# Side-Chain Swaps on a Nanobody Against a Zinc Transporter Protein

## The target

The target was a zinc ABC transporter substrate-binding protein from Bacteroidota, possibly only one domain of it. Proteins of this family hand zinc to a membrane importer.

Target sequence: MNKLILAFAVSSLLLYGCGNASNEKSNNQTEVAEHNDHQHDDESKALKLNSGVKWVVNEEMKPFILEAESILNQHIESQSQDYQALAAQLKEKNSGLIKSCTMKGESHDELHKWLHPHIELIESLSNAETAEEANKIITNLQTSFSTYNQYFQ

The binder was a nanobody, a single antibody domain that makes contact mainly through three loops, CDR1 to CDR3. Its residues are numbered straight along the chain.

Starting nanobody: QVQLQESGGGLVQAGGSLRLSCTYSGQTSNIYSFGWFRQAPGKERETVATIRVYTGRTQYADAVKGRFTISRDNAKDTVYLEMNSLKPEDTAVYYCASLDIGDVETGEYNWGQGTQVTVSS

Modelled complex:
């Protein structure tokens, strides 16, 4: 358990706050521009630790988070312009994350506070119309994974 | 299960306004979004407007943008569609729907029974 584990932690140091999110992967999607960014949570939506300790996710979920963050990092490192492929890959990993979840009670409720804005970011990426818009969403996705790593283990 | 009940449909003159309501109940804790959809005779069902329960972010079809408004009142467990400047081409059965967070990739909605809106010239 060496310095190699910290290679993924580089993303966890970037805290910008929550960005906007949108999802229209359904067959009944709209063609409209997404609503303005949602940057603030109210008290009921704010993430908290479990008495100072991160919330434990079940083991089956962990590969999906790790693979999703790796996909995002590879997109950035390769300077890819294929934001649609990135969004599709992140949607697939997020679907696996949700299907593998066996968390219950308070930990499950806390995960959902992270999960809803995260899905909306992926949705926004699918609908991005310019590289500038897409890159802002990608920055917010980096922050989203950093937030996950601060509150869940 | 989520139960959805639409109301507020009817006959209205072109240029008029109408507000649809959708009350929801049952197992609502996993809902990601609500939407209004419509189906005109001989056409496929199409998205009209959606709202995300967490952020309140909305999206609209181009054909209704600027004329229709979706909103949600958590205290009344109700989603609204305010329709202004109605046109004959808005004539359709309007459906309320909900999308559970686990169904976001598949787009499998829970549907209401629908309410008829008829816009006369």
């Amino acid at each position: 358990m060496n310095k190699l584990i910290l290679a993924f932690a580089v993303s966890s140091l970037l805290l910008y706050g929550c960005g906007n999110a949108s999802n229209e992967k359904s067959n009944n999607q709209t063609e409209v521009a997404e609503h303005n960014d949602h940057q603030h949570d109210d008290e009921s939506k704010a993430l908290k630790l479990n008495s100072g300790v991160k919330w434990v996710v079940n083991e089956e979920m962990k590969p999906f988070i790790l693979e999703a963050e790796s996909i995002l990092n590879q997109h950035i490192e390769s300077q890819s312009q294929d934001y649609q492929a990135l969004a599709a890959q992140l949607k697939e990993k997020n679907s696996g994350l949700i299907k593998s979840c066996t968390m219950k009670g308070e930990s499950h409720d806390e995960l959902h506070k992270w999960l809803h804005p995260h899905i909306e970011l992926i949705e926004s990426l699918s609908n991005a119309e310019t590289a500038e818009e897409a890159n802002k969403i990608i920055t917010n996705l980096q922050t989203s994974f950093s937030t996950y790593n601060q509150y869940f283990q | 299960q989520v139960q959805l009940q639409e109301s507020g449909g009817g006959l209205v003159q072109a240029g008029g306004s109408l507000r649809l309501s959708c009350t929801y109940s049952g197992q609502t804790s996993n809902i990601y979004s609500f939407g209004w959809f419509r189906q005109a005779p001989g056409k496929e069902r199409e998205t009209v407007a959606t709202i995300r329960v967490y952020t309140g972010r909305t999206q609209y079809a181009d054909a209704v943008k600027g004329r229709f408004t979706i909103s949600r009142d958590n205290a009344k467990d109700t989603v609204y569609l305010e329709m202004n400047s109605l046109k004959p081409e808005d004539t359709a059965v309007y459906y309320c729907a909900s999308l559970d967070i686990g169904d976001v990739e598949t787009g499998e909605y829970n549907w209401g029974q629908g309410t008829q809106v008829t816009v006369s010239s």

Nothing described here was made or tested in a laboratory: structures and outcomes alike were computed.

## The site and the starting interface

The site lay mostly on target helices and mixed three kinds of surface. Glu120 and Glu123 made an acidic patch, Lys45, Lys99 and Lys113 supplied positive charge, and Ile98, Leu115, Pro117 and Ile119 offered greasy surface, with His112 and His116 among them.

In the starting model, the binder's CDR1 placed Tyr32 against the target's Ile119 and Glu120, with a hydrogen bond to Glu123. From CDR2, Arg52 formed a salt bridge with Glu123 and Arg57 one with Glu120, where Thr55 also hydrogen-bonded. Tyr54 lay across Lys45, Lys113, His116 and Pro117. In CDR3, Ile101 filled a greasy patch around Leu115 and Ile119, while Glu105 hydrogen-bonded to Ser95.

## Gly102 to Arg with Glu105 to Asp

The first round made two swaps in CDR3, Gly102 to Arg and Glu105 to Asp. The pair came out ahead of the start in the prediction and became the current lead. Gly102 had only brushed the target's Ile98, whereas Arg102 lay firmly against it. Asp105 kept the hydrogen bond and contact with Ser95 and added a salt bridge to Lys99. Both changes may have helped, but the pose differed too, and this round could not separate them.

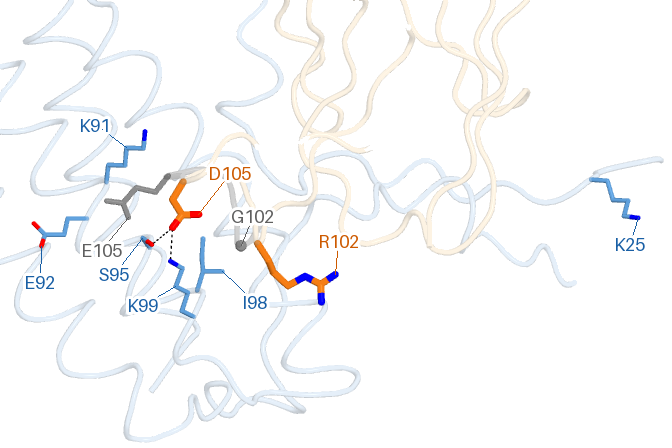
Gly102 to Arg and Glu105 to Asp near target residues Ser95, Ile98 and Lys99, with old side chains gray, new ones orange and the target's residues blue. In every panel, a dashed line is a polar contact in that particular model; a bond that most other predictions lack is treated as absent in the text.

## Tyr32 to His

The next round swapped Tyr32 in CDR1 for His. Predicted affinity was far lower, and the current lead stood. In the lead, Tyr32 covered the target's His116, Ile119 and Glu120 and hydrogen-bonded to Glu123; with His32, the model settled on no reliable placement. A likely reason is that histidine's smaller, more polar ring suits the greasy Ile119 less well.

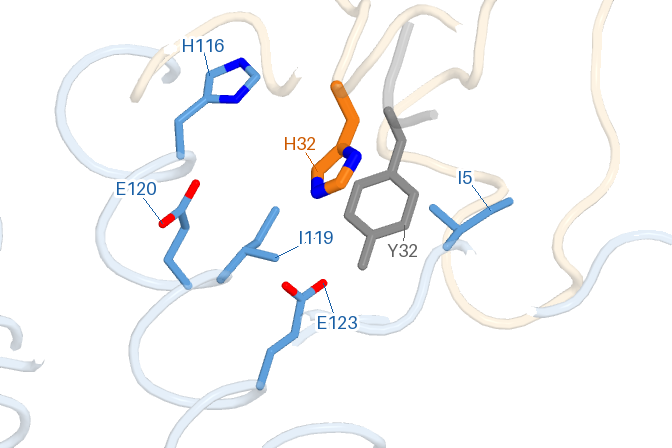
Tyr32 to His near target residues His116, Ile119, Glu120 and Glu123.

## Thr55 to Leu

Here Thr55 in CDR2 became Leu. The prediction showed essentially no change, so the swap was not carried forward. Thr55 had hydrogen-bonded to the target's Glu120 and rested on it, while Leu55 only grazed it in a different pose. The contacts do not explain why that loss cost so little.

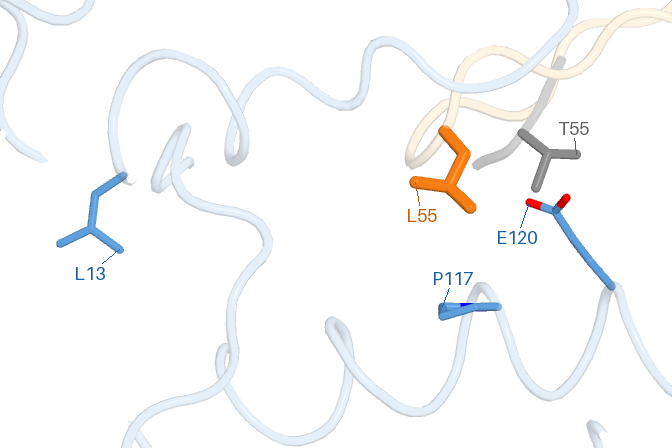
Thr55 to Leu near target residues Leu13, Pro117 and Glu120.

## Tyr32 to Lys with Arg57 to Lys

This round combined Tyr32 to Lys with Arg57 to Lys. The double variant fell far behind in the prediction, and the lead was kept. Tyr32 had its contacts with His116, Ile119, Glu120 and Glu123 to lose, and Arg57 its salt bridges to the two glutamates. No trustworthy arrangement emerged for either lysine. Losing the aromatic ring at 32 may have mattered, since Lys57 at least preserved the charge, but the swaps were not tested apart.

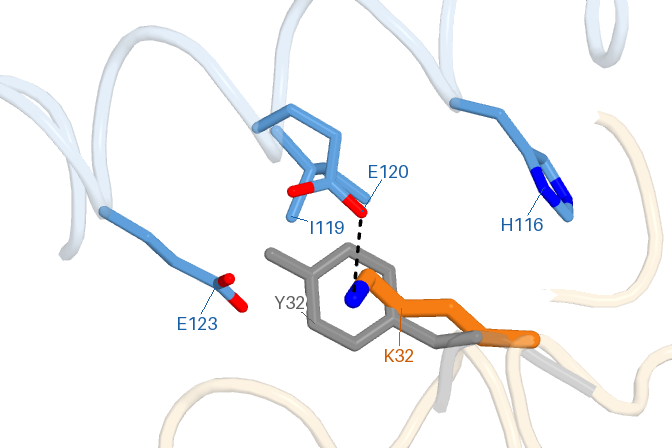
Tyr32 to Lys near target residues His116, Ile119, Glu120 and Glu123.

## Ile31 to Arg with Asp105 to Gln

Ile31 in CDR1 became Arg while Asp105 in CDR3 became Gln. Predicted affinity was far lower than the current lead's, which stayed in place. Residue 31 touched the target's His116 only lightly, before and after. Gln105 held its hydrogen bond to Ser95 and reached Lys91, but the salt bridge to Lys99 was gone. An uncharged side chain cannot replace that charge pairing, a plausible part of the loss, though Arg31 may have contributed.

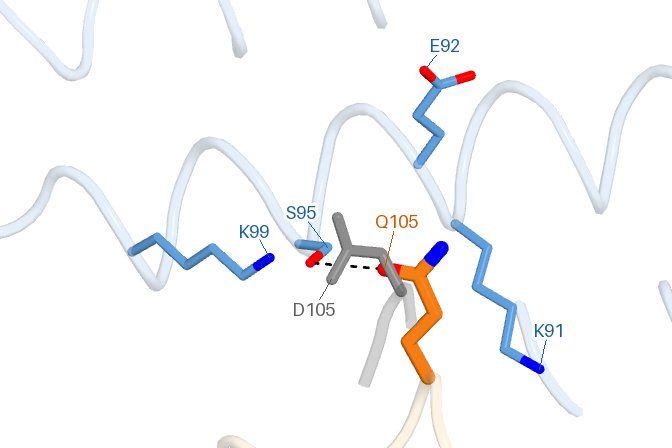
Asp105 to Gln near target residues Lys91, Ser95 and Lys99.

## Thr55 to Asp

Position 55 was revisited, this time with Thr to Asp. The variant came out far behind in the prediction, leaving the lead unchanged. Thr55 sat against the target's Glu120 and hydrogen-bonded to it; the model of the Asp55 variant was too uncertain to read contacts from. Repulsion between two negative charges is the likely reason, and it fits the neutral result with uncharged leucine.

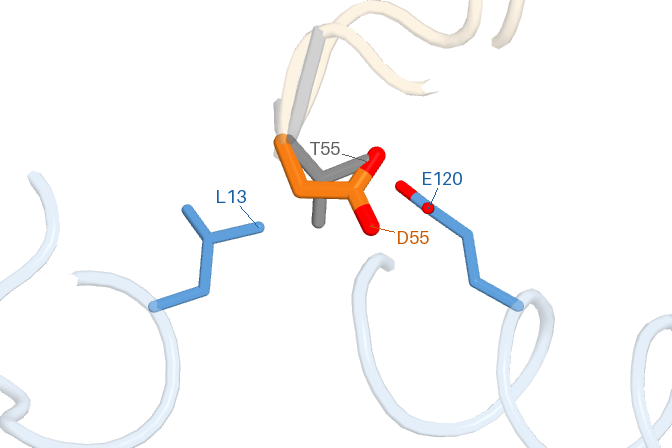
Thr55 to Asp, with the variant laid onto the earlier design's pose, near target residues Leu13 and Glu120.

## Arg52 to Leu with Asp105 to Val

Two charged residues were replaced together: Arg52 to Leu in CDR2 and Asp105 to Val in CDR3. Predicted affinity dropped heavily, and neither swap was kept. Arg52 had paired with the target's Glu123 and lain against Glu120, while Asp105 had held Ser95 and Lys99. The variant gave no dependable pose. Greasy side chains cannot form salt bridges, which probably hurt at one site or both; the round does not say which.

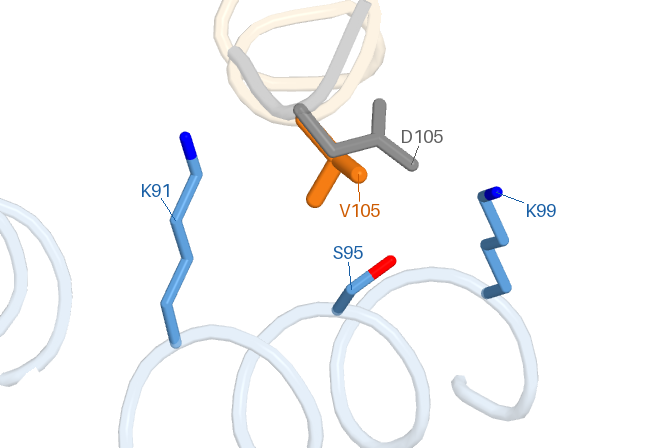
Asp105 to Val, with the variant laid onto the earlier design's pose, near target residues Lys91, Ser95 and Lys99.

## Tyr54 to Lys

Tyr54, in CDR2, was swapped for Lys. This came out far behind the current lead, which stayed as it was. Tyr54's backbone hydrogen-bonded to the target's Lys45, its side chain bonded to the backbones of Lys45 and Lys113, and its ring covered Lys45, His116 and Pro117. The model could not place Lys54 convincingly. A positive charge beside two target lysines would be expected to repel them, and the broad aromatic surface was lost as well.

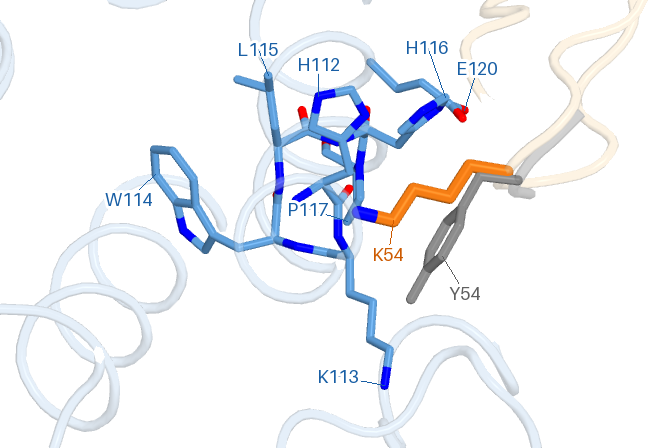
Tyr54 to Lys, with the variant laid onto the earlier design's pose, near target residues Lys113, His116 and Pro117.

## Tyr32 to Phe

The CDR1 tyrosine was tried again, now as Tyr32 to Phe, a change that removes only the hydroxyl. Predicted affinity was higher, and Phe32 joined the current lead. The ring stayed on the target's His116 and Ile119 but gave up its contact with Glu120 and its hydrogen bond to Glu123. With a shift in pose, Asn30 gained a hydrogen bond to His108, Arg52 a salt bridge to Glu120, and Ile101 contact with Ile98, while Arg57 lost its salt bridge to Glu123. The less polar ring probably suits this greasy spot better.

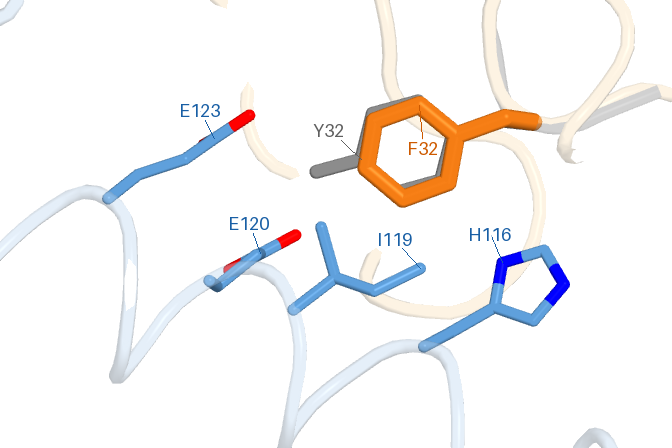
Tyr32 to Phe, with the old binder laid onto the new pose, near target residues His116, Ile119, Glu120 and Glu123.

## Thr58 to Ile

Thr58 in CDR2 was exchanged for Ile. The outcome was level with the current lead, so Thr58 was retained. Neither side chain held a lasting contact with the target, which fits the flat result. The pose moved slightly, bringing Thr55 against Pro117 and Arg57 against Glu120, with no predicted benefit.

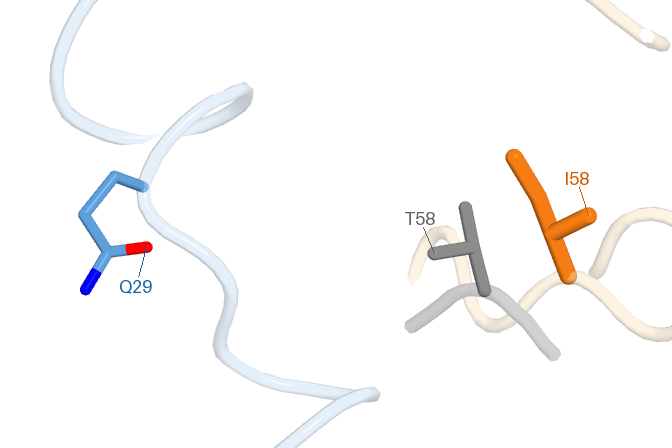
Thr58 to Ile near target residue Gln29.

## Phe32 to Ile

This round swapped the new Phe32 for Ile. Predicted affinity was far lower, and Phe32 stayed. Ile32 still sat on the target's His116 and Ile119, so its own contacts do not explain the size of the drop. Elsewhere, Arg52 gained contact with Glu120, and Tyr54's side chain lost its hydrogen bond to the backbone of Lys45. The flat aromatic ring may matter here beyond its greasiness.

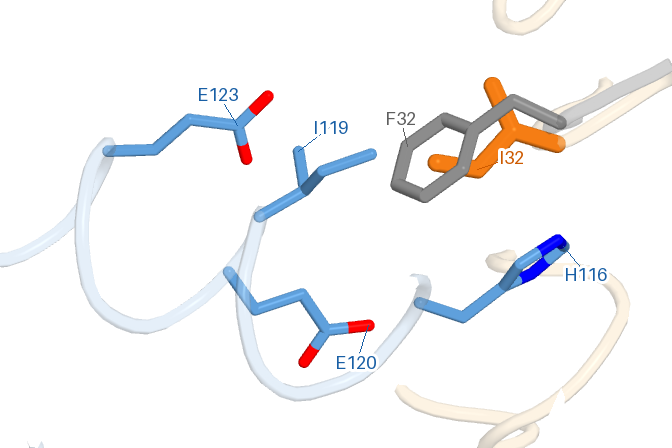
Phe32 to Ile near target residues His116, Ile119, Glu120 and Glu123.

## Leu99 to Ile with Arg102 to Lys

Two conservative CDR3 swaps came together, Leu99 to Ile and Arg102 to Lys. The pair nevertheless landed far behind in the prediction and was dropped. Residue 99 had no steady target contact in either form. Arg102 had rested on the target's Ile98, which Lys102 hardly reached. That loss seems too small to account for the fall, and the two effects remain unseparated.

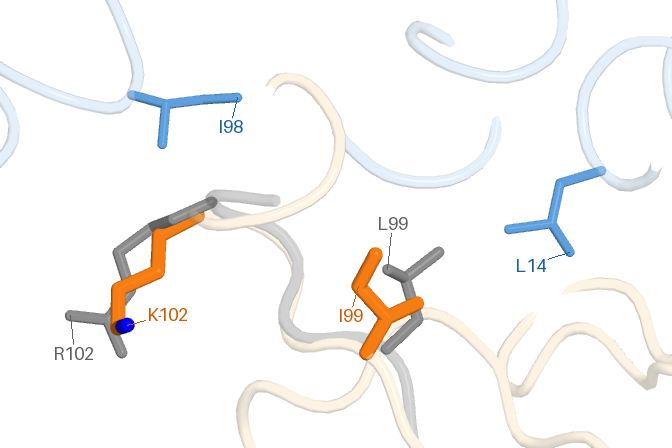
Leu99 to Ile and Arg102 to Lys near target residues Leu14 and Ile98.

## Arg52 to Tyr with Arg57 to Lys

In CDR2, Arg52 became Tyr and Arg57 became Lys. The double variant's predicted affinity was lower, though not drastically, and the lead held. Arg52 had bridged to both Glu120 and Glu123 on the target; Tyr52 merely lay against Glu120. Residue 57 made only light contact before and after. Phe32 gained contact with Glu120, but Asn30 lost its bond to His108 and Ile101 its contact with Ile98. Losing the positive charge at 52 is the likelier cause, though Lys57 cannot be excluded.

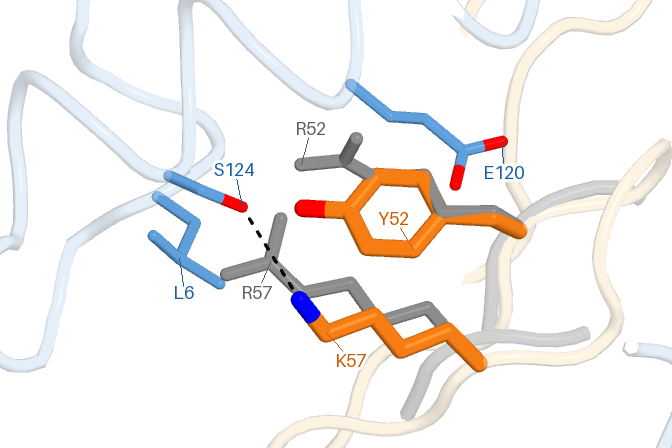
Arg52 to Tyr and Arg57 to Lys, with the old binder laid onto the new pose, near target residues Leu6, Glu120 and Ser124.

## Asp105 to Leu with Gly107 to Ala

Asp105 to Leu was paired with Gly107 to Ala, both in CDR3. This came out far behind the current lead, which was unchanged. Leu105 lay on the target's Lys91 and Ser95 but lost the hydrogen bond to Ser95 and the salt bridge to Lys99. Gly107's faint touch on Val10 also disappeared. A greasy side chain cannot pair with lysine's charge, a likely contributor, although Ala107's share is unknown.

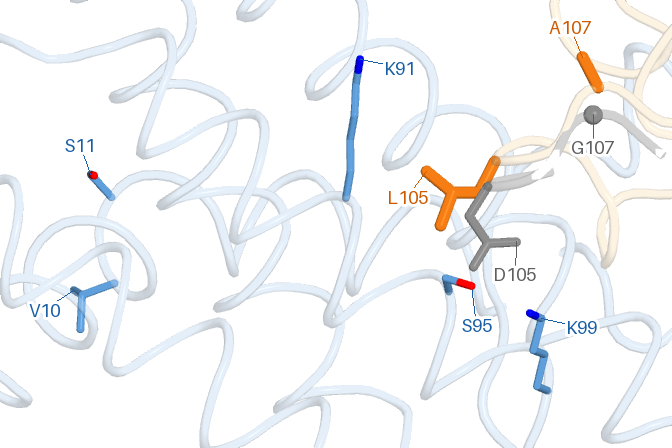
Asp105 to Leu and Gly107 to Ala near target residues Val10, Lys91, Ser95 and Lys99.

## Asp105 to Thr

Asp105 was next swapped for Thr with nothing else altered. Predicted affinity was lower, a plain loss rather than a collapse, and Asp105 was kept. Thr105 just touched the target's Ser95, without the former hydrogen bond or the salt bridge to Lys99. Tyr54's backbone also lost its hydrogen bond to Lys45. The missing negative charge is the simplest explanation.

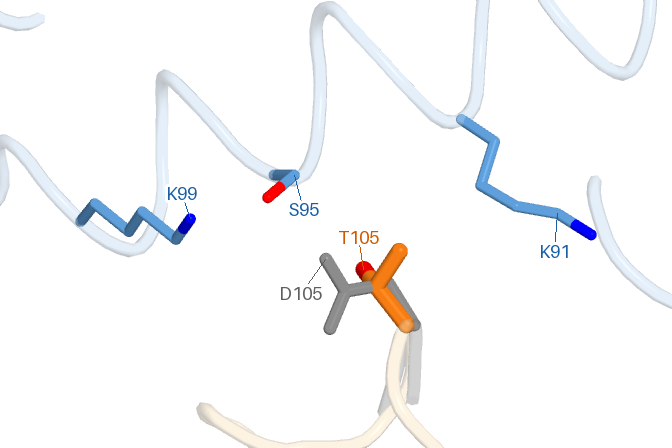
Asp105 to Thr near target residues Lys91, Ser95 and Lys99.

## Ile31 to Leu

Ile31 was swapped for Leu, a side chain of the same size and greasiness. The prediction put it on a par with the current lead, and Ile31 remained. Both versions skimmed the target's His116 and no more, so little difference would be expected.

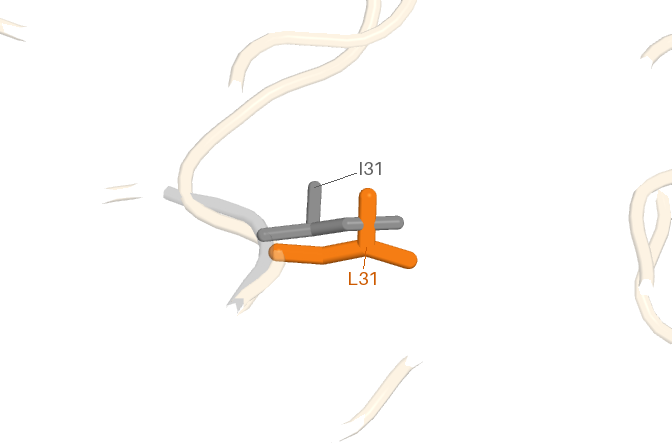
Ile31 to Leu, with no target residue close enough to be drawn.

## Phe32 to Pro

Position 32 came up again, with Phe to Pro. Predicted affinity was far lower, and the lead kept its phenylalanine. Phe32 had covered the target's His116 and Ile119; for Pro32 the model offered no pose worth trusting. Proline lacks the aromatic ring and stiffens the backbone, either of which could be to blame.

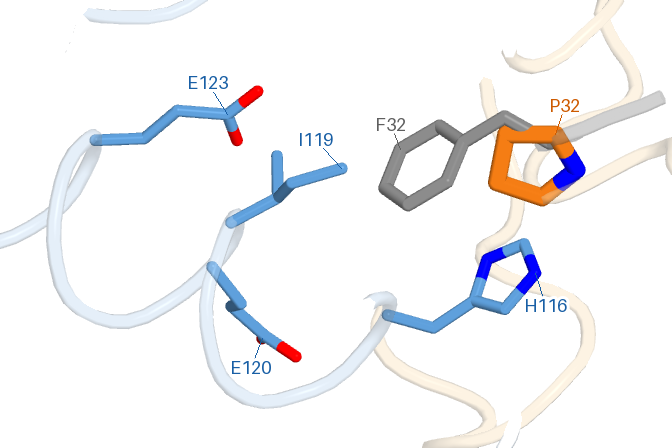
Phe32 to Pro near target residues His116, Ile119, Glu120 and Glu123.

## Val104 to His

The last round swapped Val104 in CDR3 for His. It finished about even with the current lead, so Val104 stayed. Val104 had lightly touched the target's Ile119 and Glu123, while His104 settled more fully on Ile119. In the shifted pose, Asp105 lost its contact with Ser95 and its salt bridge to Lys99. The gain may have offset the loss, but the contacts do not settle it.

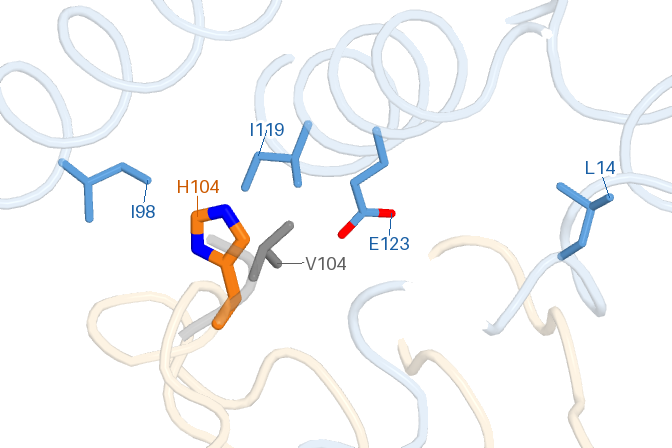
Val104 to His near target residues Ile98, Ile119 and Glu123.

## The final design

The overall best was the start plus three swaps: Gly102 to Arg, Glu105 to Asp and Tyr32 to Phe. Its predicted affinity was far higher than the starting design's, with moderate confidence in the modelled interface.

Final nanobody: QVQLQESGGGLVQAGGSLRLSCTYSGQTSNIFSFGWFRQAPGKERETVATIRVYTGRTQYADAVKGRFTISRDNAKDTVYLEMNSLKPEDTAVYYCASLDIRDVDTGEYNWGQGTQVTVSS

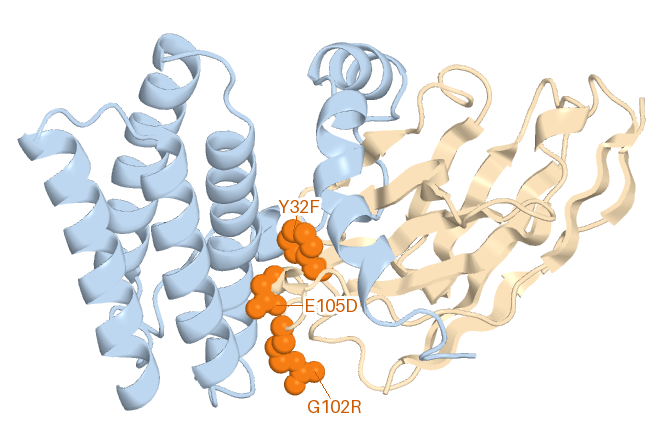
The whole final complex, with the target pale blue, the binder pale orange, and the side chains that differ from the start as orange spheres.

## What this target wants from a binder

The predictions favor a flat, greasy aromatic at binder position 32, facing the target's His116 and Ile119. Phenylalanine came out ahead of tyrosine; histidine, isoleucine and proline each fell far behind, as did lysine in a pair.

Position 54 carries tyrosine across Lys45, Lys113, His116 and Pro117, and a positive charge there is best avoided. Beside Glu120, position 55 tolerated threonine or leucine but not a negative charge. Arginine at 52 suits the Glu120 and Glu123 patch, though both of its replacements were tested alongside other swaps.

At position 105, aspartate facing Ser95 and Lys99 is favored. Threonine alone was worse, and glutamine, valine and leucine failed in pairs. Its salt bridge may not be indispensable, however, since the histidine swap at 104 lost it without a predicted penalty. Arginine at 102, against Ile98, belongs to the best design, but its own contribution was never isolated.

Positions 31, 58 and 104 each accepted a single uncharged swap without predicted gain, so they look like poor places to seek large improvements.